How does an antibody grip a surface that is rich in charge and offers only scattered hydrophobic side chains? Charged and polar groups are comfortable in water, so burying them pays only when they meet well-placed partners. The target here, an XRE family transcriptional regulator from Paenibacillaceae, poses this problem with helices and loops studded with arginine, lysine and glutamine.

The target sequence: MAKRRFVTNIQEVRKERGMTQQEVGQGFRKPVDITMISRWERGVVRPTATNLLELARVLKINPAKLHFVEDRQDSL

The starting binder, an antibody Fv: VH: QVQLVQSGAEVKKPGASVKVSCKASGYTFTDYSIHWVRQAPGQGLEWMGEIFPYNGDTNYNEKFNTRVTMTRDTSTSTVYMELSSLRSEDTAVYYCVLHIHDDDDHTKSYWGQGTTVTVSS VL: DIQLTQSPSFLSASVGDRVTITCSASTSVYELEWYQQKPGKAPKLLIYTDDKLESGVPSRFSGSGSGTEFTLTISSLQPEDFATYYCHQPYDSSLTFGQGTKLEIK

Residues are numbered sequentially along each chain, not by an antibody scheme. Binder residues are marked VH or VL, and the rest belong to the target. All structures and effects come from computation, and none from experiment. Each design is made from, and compared with, the best one so far, called the reference. At first this is the starting Fv, which has no reliably modelled position on the target.

Problem. What happens when VH Y54F and D57N in CDR-H2 are combined with VL D51Y in CDR-L2?

Solution. Predicted affinity falls. The edits remove a hydroxyl and two negative charges, but neither version docks convincingly, so no contact explains the drop. The reference stays.

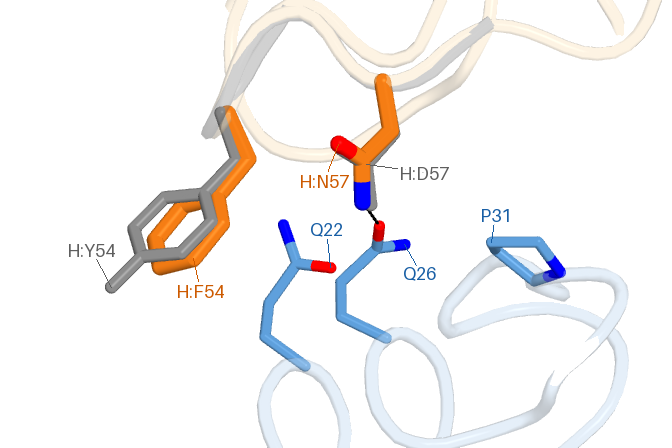
VH Y54F and D57N near target Q22, Q26 and P31, with the old binder laid onto the new pose; old side chains are gray, new ones orange and target residues blue. In every panel, a dashed line is a polar contact in that particular model; a bond that most other predictions lack is treated as absent in the text.

Problem. Suppose VH Y54W enlarges the CDR-H2 ring while VL D50S removes a charge from CDR-L2. How does the design fare?

Solution. The pair lowers predicted affinity and is dropped. Tryptophan offers more surface for packing, but the pose remains too uncertain to say what it meets.

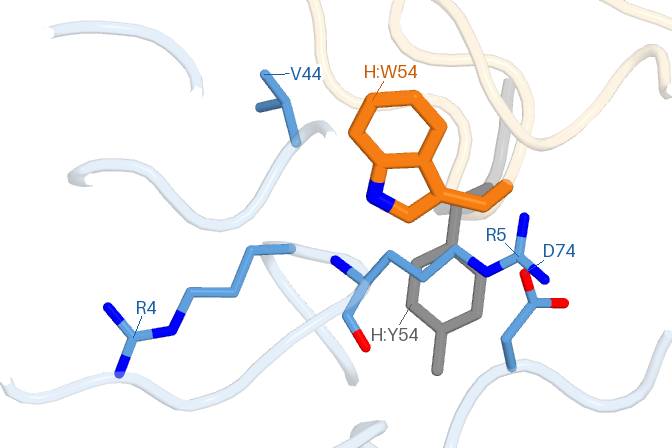
VH Y54W near target R4, R5, V44 and D74, with the old binder laid onto the new pose.

Problem. VH F52K puts a positive charge in CDR-H2, and VH T107I makes CDR-H3 more hydrophobic. What is the result?

Solution. There is a fall in predicted affinity, and the reference holds. Lysine might be unwelcome near a basic target, but without a trustworthy pose that is a guess, and either edit could be responsible.

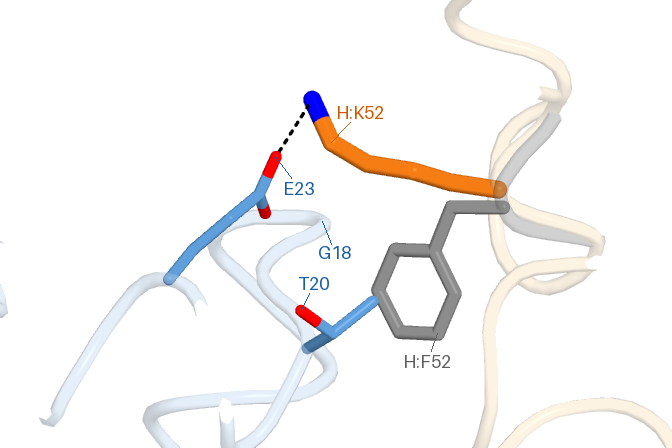
VH F52K near target G18, T20 and E23, with the old binder laid onto the new pose.

Problem. What does VL D92G, in CDR-L3, do by itself?

Solution. Predicted affinity falls, so the edit is set aside. Glycine removes a charge and frees the backbone, yet the Fv still finds no definite placement.

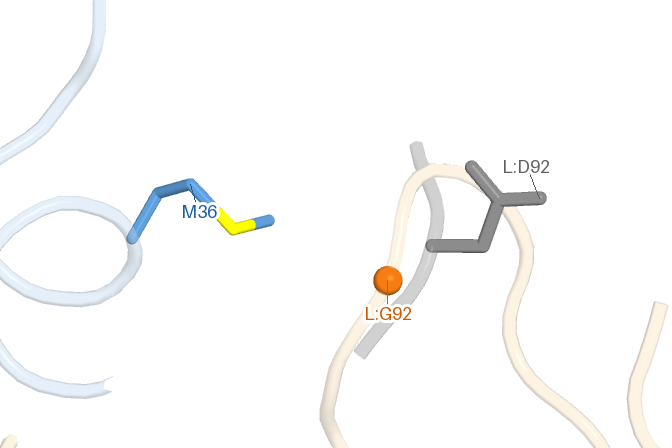
VL D92G with target M36.

Problem. VH F52L keeps this CDR-H2 position hydrophobic but trades a flat ring for a branched chain. What follows?

Solution. Leucine brings predicted affinity down, and phenylalanine stays. Both replacements tried here belong to weaker designs, though there are no dependable contacts to show why.

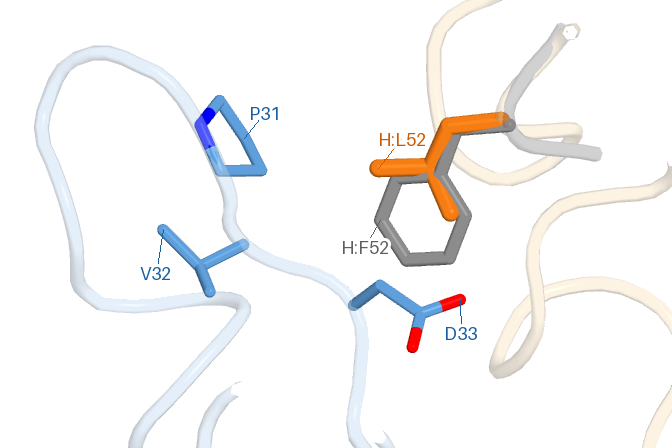
VH F52L with target P31, V32 and D33.

Problem. How does the Fv respond when VH D57G removes a side chain from CDR-H2?

Solution. Its predicted affinity falls, and the aspartate is kept. An acid could be useful against so many basic residues, but the unsettled pose identifies no partner.

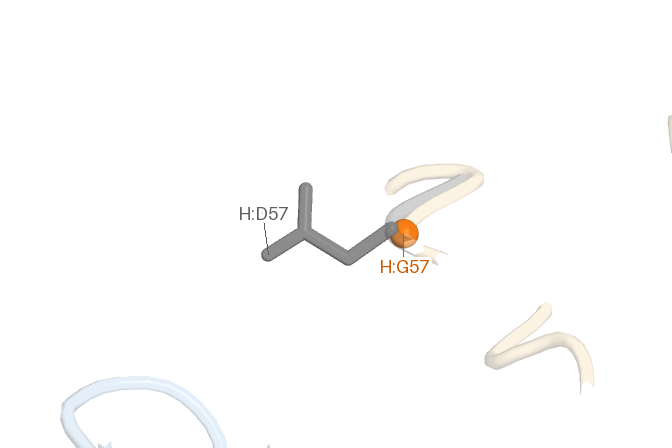
VH D57G, with the old binder laid onto the new pose and no target residue close enough to draw.

Problem. CDR-H3 holds a run of aspartates. What if VH D104F makes one of them aromatic?

Solution. Predicted affinity falls and the reference is unchanged. A large hydrophobic group needs a matching surface, and no credible complex emerges to show one.

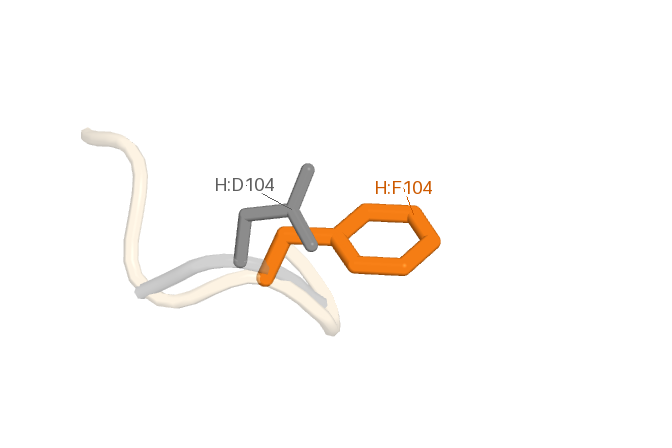
VH D104F, with the old binder laid onto the new pose and no target residue near enough to show.

Problem. VH D105I in CDR-H3 and VL E31S in CDR-L1 each remove an acid. What is their joint effect?

Solution. Together they reduce predicted affinity, so both acids remain. Weaker attraction to the target's positive charges is plausible, but the docking is too doubtful to confirm it.

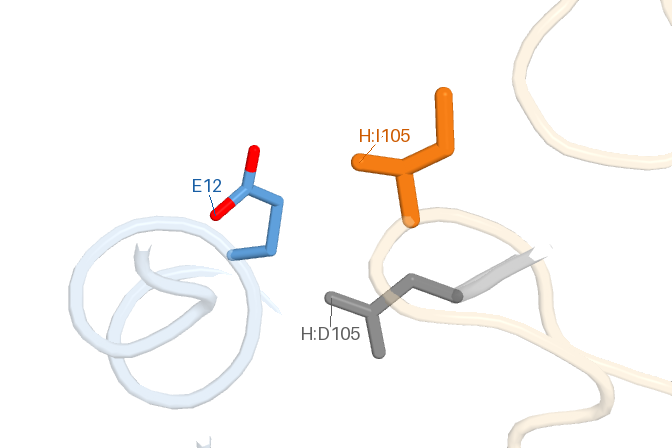
VH D105I near target E12, with the old binder laid onto the new pose.

Problem. Consider VH H99T, a smaller residue at the base of CDR-H3, with VL T49E, an added acid in CDR-L2. Which way does the prediction move?

Solution. Predicted affinity falls, and neither edit is kept. The pose is still unresolved, so extra negative charge is evidently not sufficient in this combination.

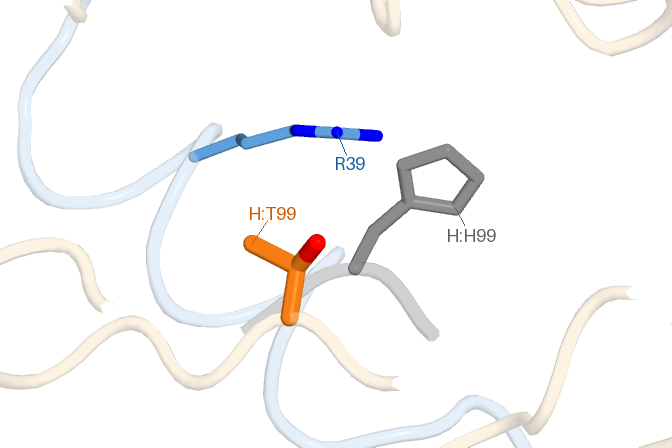
VH H99T with target R39.

Problem. What comes of VH S33Y in CDR-H1, VH T107V in CDR-H3 and VL E31P in CDR-L1?

Solution. The combination has lower predicted affinity and is discarded. It adds bulk, removes a charge and constrains a backbone all at once, with no reliable interface to separate these effects.

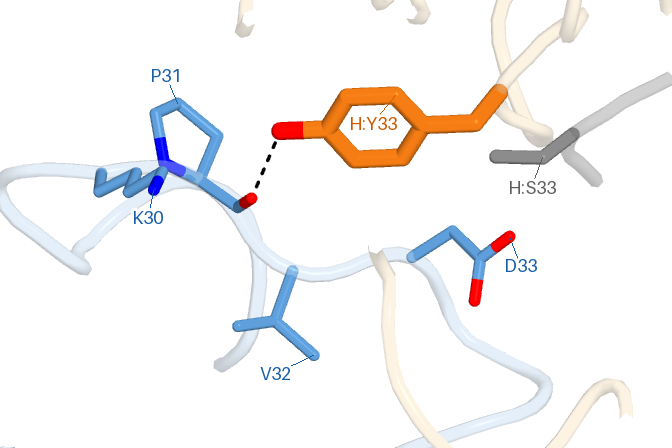
VH S33Y with target K30, P31, V32 and D33.

Problem. VH D31N turns a CDR-H1 acid into an amide, VH H99E puts an acid at the base of CDR-H3, and VL D92G returns. How do they perform together?

Solution. Predicted affinity rises sharply, and this design becomes the reference. A well-defined pose now appears. VH N31 packs against target I34, and their backbones share a hydrogen bond. VL G92 only grazes V45, while VH E99 has no persistent contact with the target.

The backbone bond does not require asparagine, but a neutral amide may be easier than a charge to bury beside hydrophobic I34. That is an inference, and no single edit can take the credit. VL D92G lowers predicted affinity when alone, so it either depends on its companions or is carried along by them.

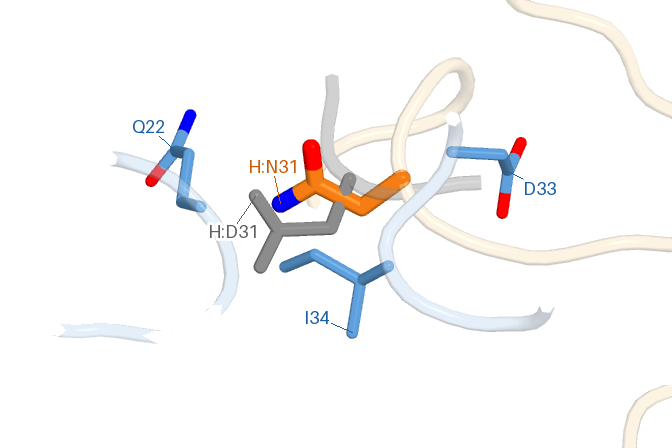
VH D31N with target Q22, D33 and I34.

Problem. What happens when two tyrosines are replaced, by VH Y54D in CDR-H2 and VL Y91L in CDR-L3?

Solution. Predicted affinity falls steeply, and the reference stands. VH Y54 rests against P31 and VL Y91 against V44, but with these edits the defined pose disappears. Aspartate is a poor partner for proline's nonpolar ring, and leucine may fit differently beside V44. Either could cause the loss.

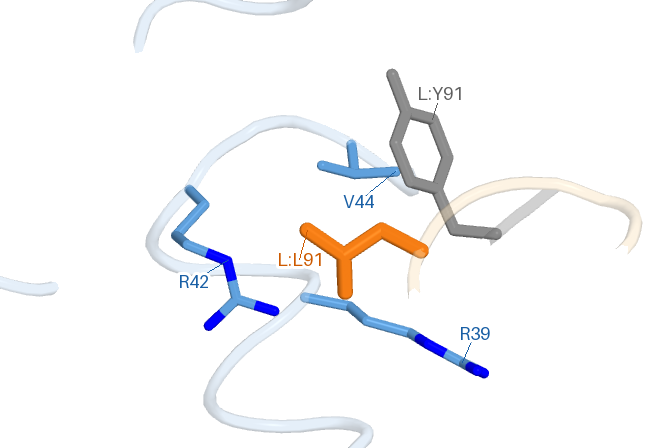
VL Y91L with target R39, R42 and V44.

Problem. VH H101T in CDR-H3 and VL Y91G in CDR-L3 both remove rings. What does the interface make of them?

Solution. Predicted affinity rises, and both edits enter the reference. VH H101 lies against R42, whereas T101 packs against S38 and hydrogen-bonds to it. VL G91 gives up the tyrosine's contact with V44 and just brushes R39.

Nearby, VH D103 moves clear of the like-charged E41, touches T20, and gains hydrogen bonds from its own backbone to R14 and to the backbone of Q21. The smaller residues may let CDR-H3 settle more comfortably, though their shares cannot be separated.

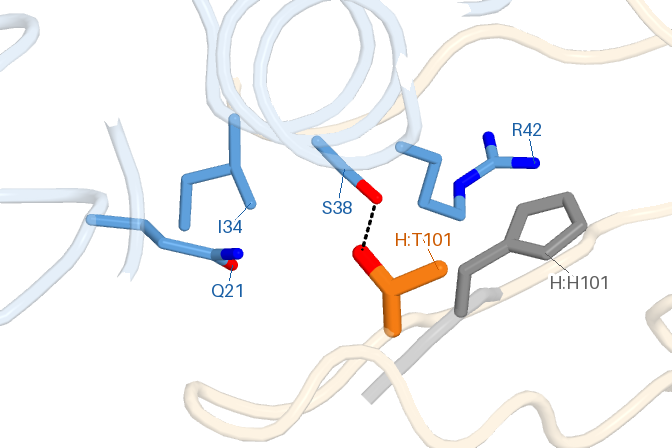
VH H101T with target Q21, I34, S38 and R42.

Problem. How do the neighbouring CDR-H3 edits VH T101L and D102Q compare with the reference?

Solution. They cause a large fall in predicted affinity and are not adopted. Leucine still touches S38 but has no hydroxyl to bond with it, and VH Q102 loses the aspartate's faint contact with Q21.

The pose also shifts. VH N31 reaches Q22 and VH S33 bonds to D33, but VH S33 and F52 lose their contacts with T35, and the salt bridge from VH E50 to R39 breaks. The cost may lie more in this wider rearrangement than in any local contact.

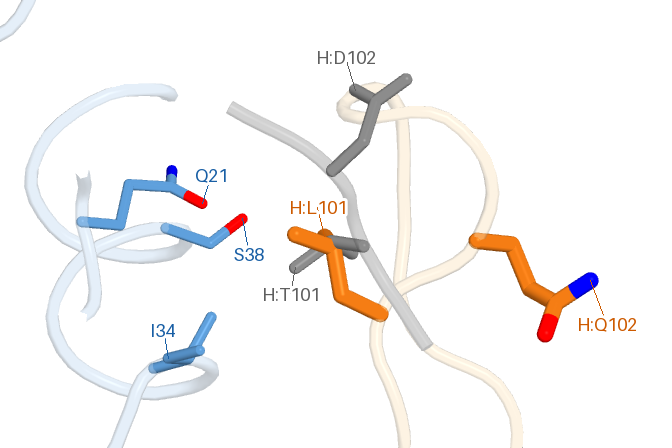
VH T101L and D102Q with target Q21, I34 and S38.

Problem. VH S33Q lengthens a polar side chain in CDR-H1. What is the effect?

Solution. Predicted affinity falls heavily, so serine stays. VH S33 packs against T35 and bonds to it through its backbone, while glutamine makes these contacts with D33 instead. The Fv shifts, separating VH E50 from R39 and VH F52 from T35 and M36. New contacts from VH N31 to Q22 and VH F52 to P31 do not compensate. The position probably has room only for a small residue, which also fits the earlier design containing VH S33Y.

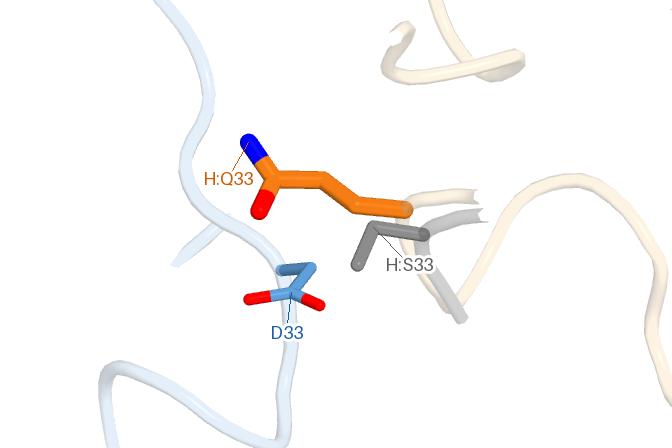
VH S33Q near target D33, with the old binder laid onto the new pose.

Problem. What does VH D103G do in the middle of CDR-H3?

Solution. The edit sends predicted affinity far down and is rejected. The aspartate forms a salt bridge with R14, alongside its backbone bond to that residue and its contacts with T20 and Q21. With glycine, the Fv no longer has a dependable pose. Losing the charge pair and loosening the loop probably remove an anchor.

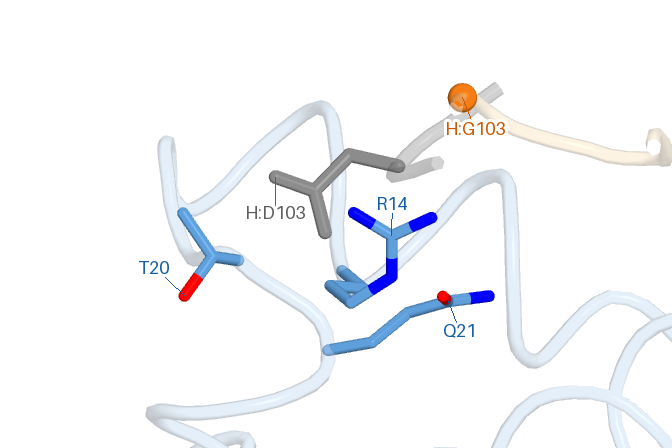
VH D103G with target R14, T20 and Q21.

Problem. VH Y54I replaces the CDR-H2 ring with a compact, branched hydrocarbon. How does it fare?

Solution. Predicted affinity rises greatly, making this the reference. Tyrosine touches only P31, whereas isoleucine lies along P31, V32 and D33. Next door, VH N55 now packs against K30 and bonds to the backbone of P31, and the VH S33 backbone gains a bond to D33.

VH F52 loses T35 and VH T101 loses S38, so the threonine's hydrogen bond is evidently dispensable. Isoleucine seems to let CDR-H2 lie closer along the target loop. That fits the weaker designs with phenylalanine, tryptophan or aspartate here, although each carries other edits.

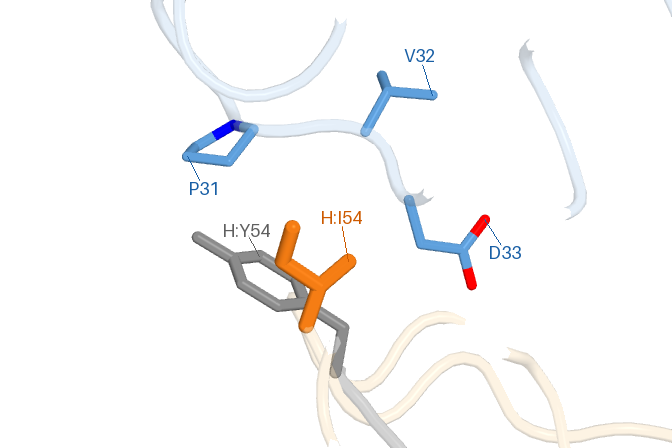
VH Y54I with target P31, V32 and D33.

This design is the best overall, with a confidently modelled interface and far higher predicted affinity than the start. It carries VH D31N, Y54I, H99E and H101T, together with VL Y91G and D92G.

Its sequence: VH: QVQLVQSGAEVKKPGASVKVSCKASGYTFTNYSIHWVRQAPGQGLEWMGEIFPINGDTNYNEKFNTRVTMTRDTSTSTVYMELSSLRSEDTAVYYCVLEITDDDDHTKSYWGQGTTVTVSS VL: DIQLTQSPSFLSASVGDRVTITCSASTSVYELEWYQQKPGKAPKLLIYTDDKLESGVPSRFSGSGSGTEFTLTISSLQPEDFATYYCHQPGGSSLTFGQGTKLEIK

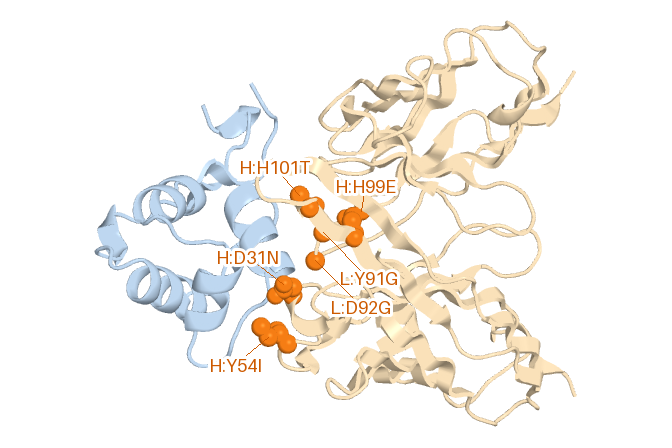
The whole final complex, with the target pale blue, the binder pale orange and side chains that differ from the start as orange spheres.

The predictions favor a binder that follows the target from K30 to M36 closely. That means a compact hydrophobic side chain at VH 54 against P31 through D33, phenylalanine at VH 52 against D33 and M36, and a small VH 33 whose backbone bonds to D33 and T35. VH N55 bonds to the P31 backbone, while VH N31 and Y32 cover I34.

Around this core, the models favor acids placed opposite particular bases: VH D103 with R14, VH E50 with R39, VH D57 with K30 and VL E31 with R42. The case for VH D103 is strongest, even though it again sits near E41 in the final model. VH T101 and D105 also pack against R42, and VL Y30 lies along K3, R4 and R5.

The predictions argue against enlarging VH 33, stripping the acid from VH 103, or making changes that pull VH E50 away from R39. Less certainly, since these edits come in pairs, they disfavor an acid at VH 54 and leucine at VH 101 or VL 91.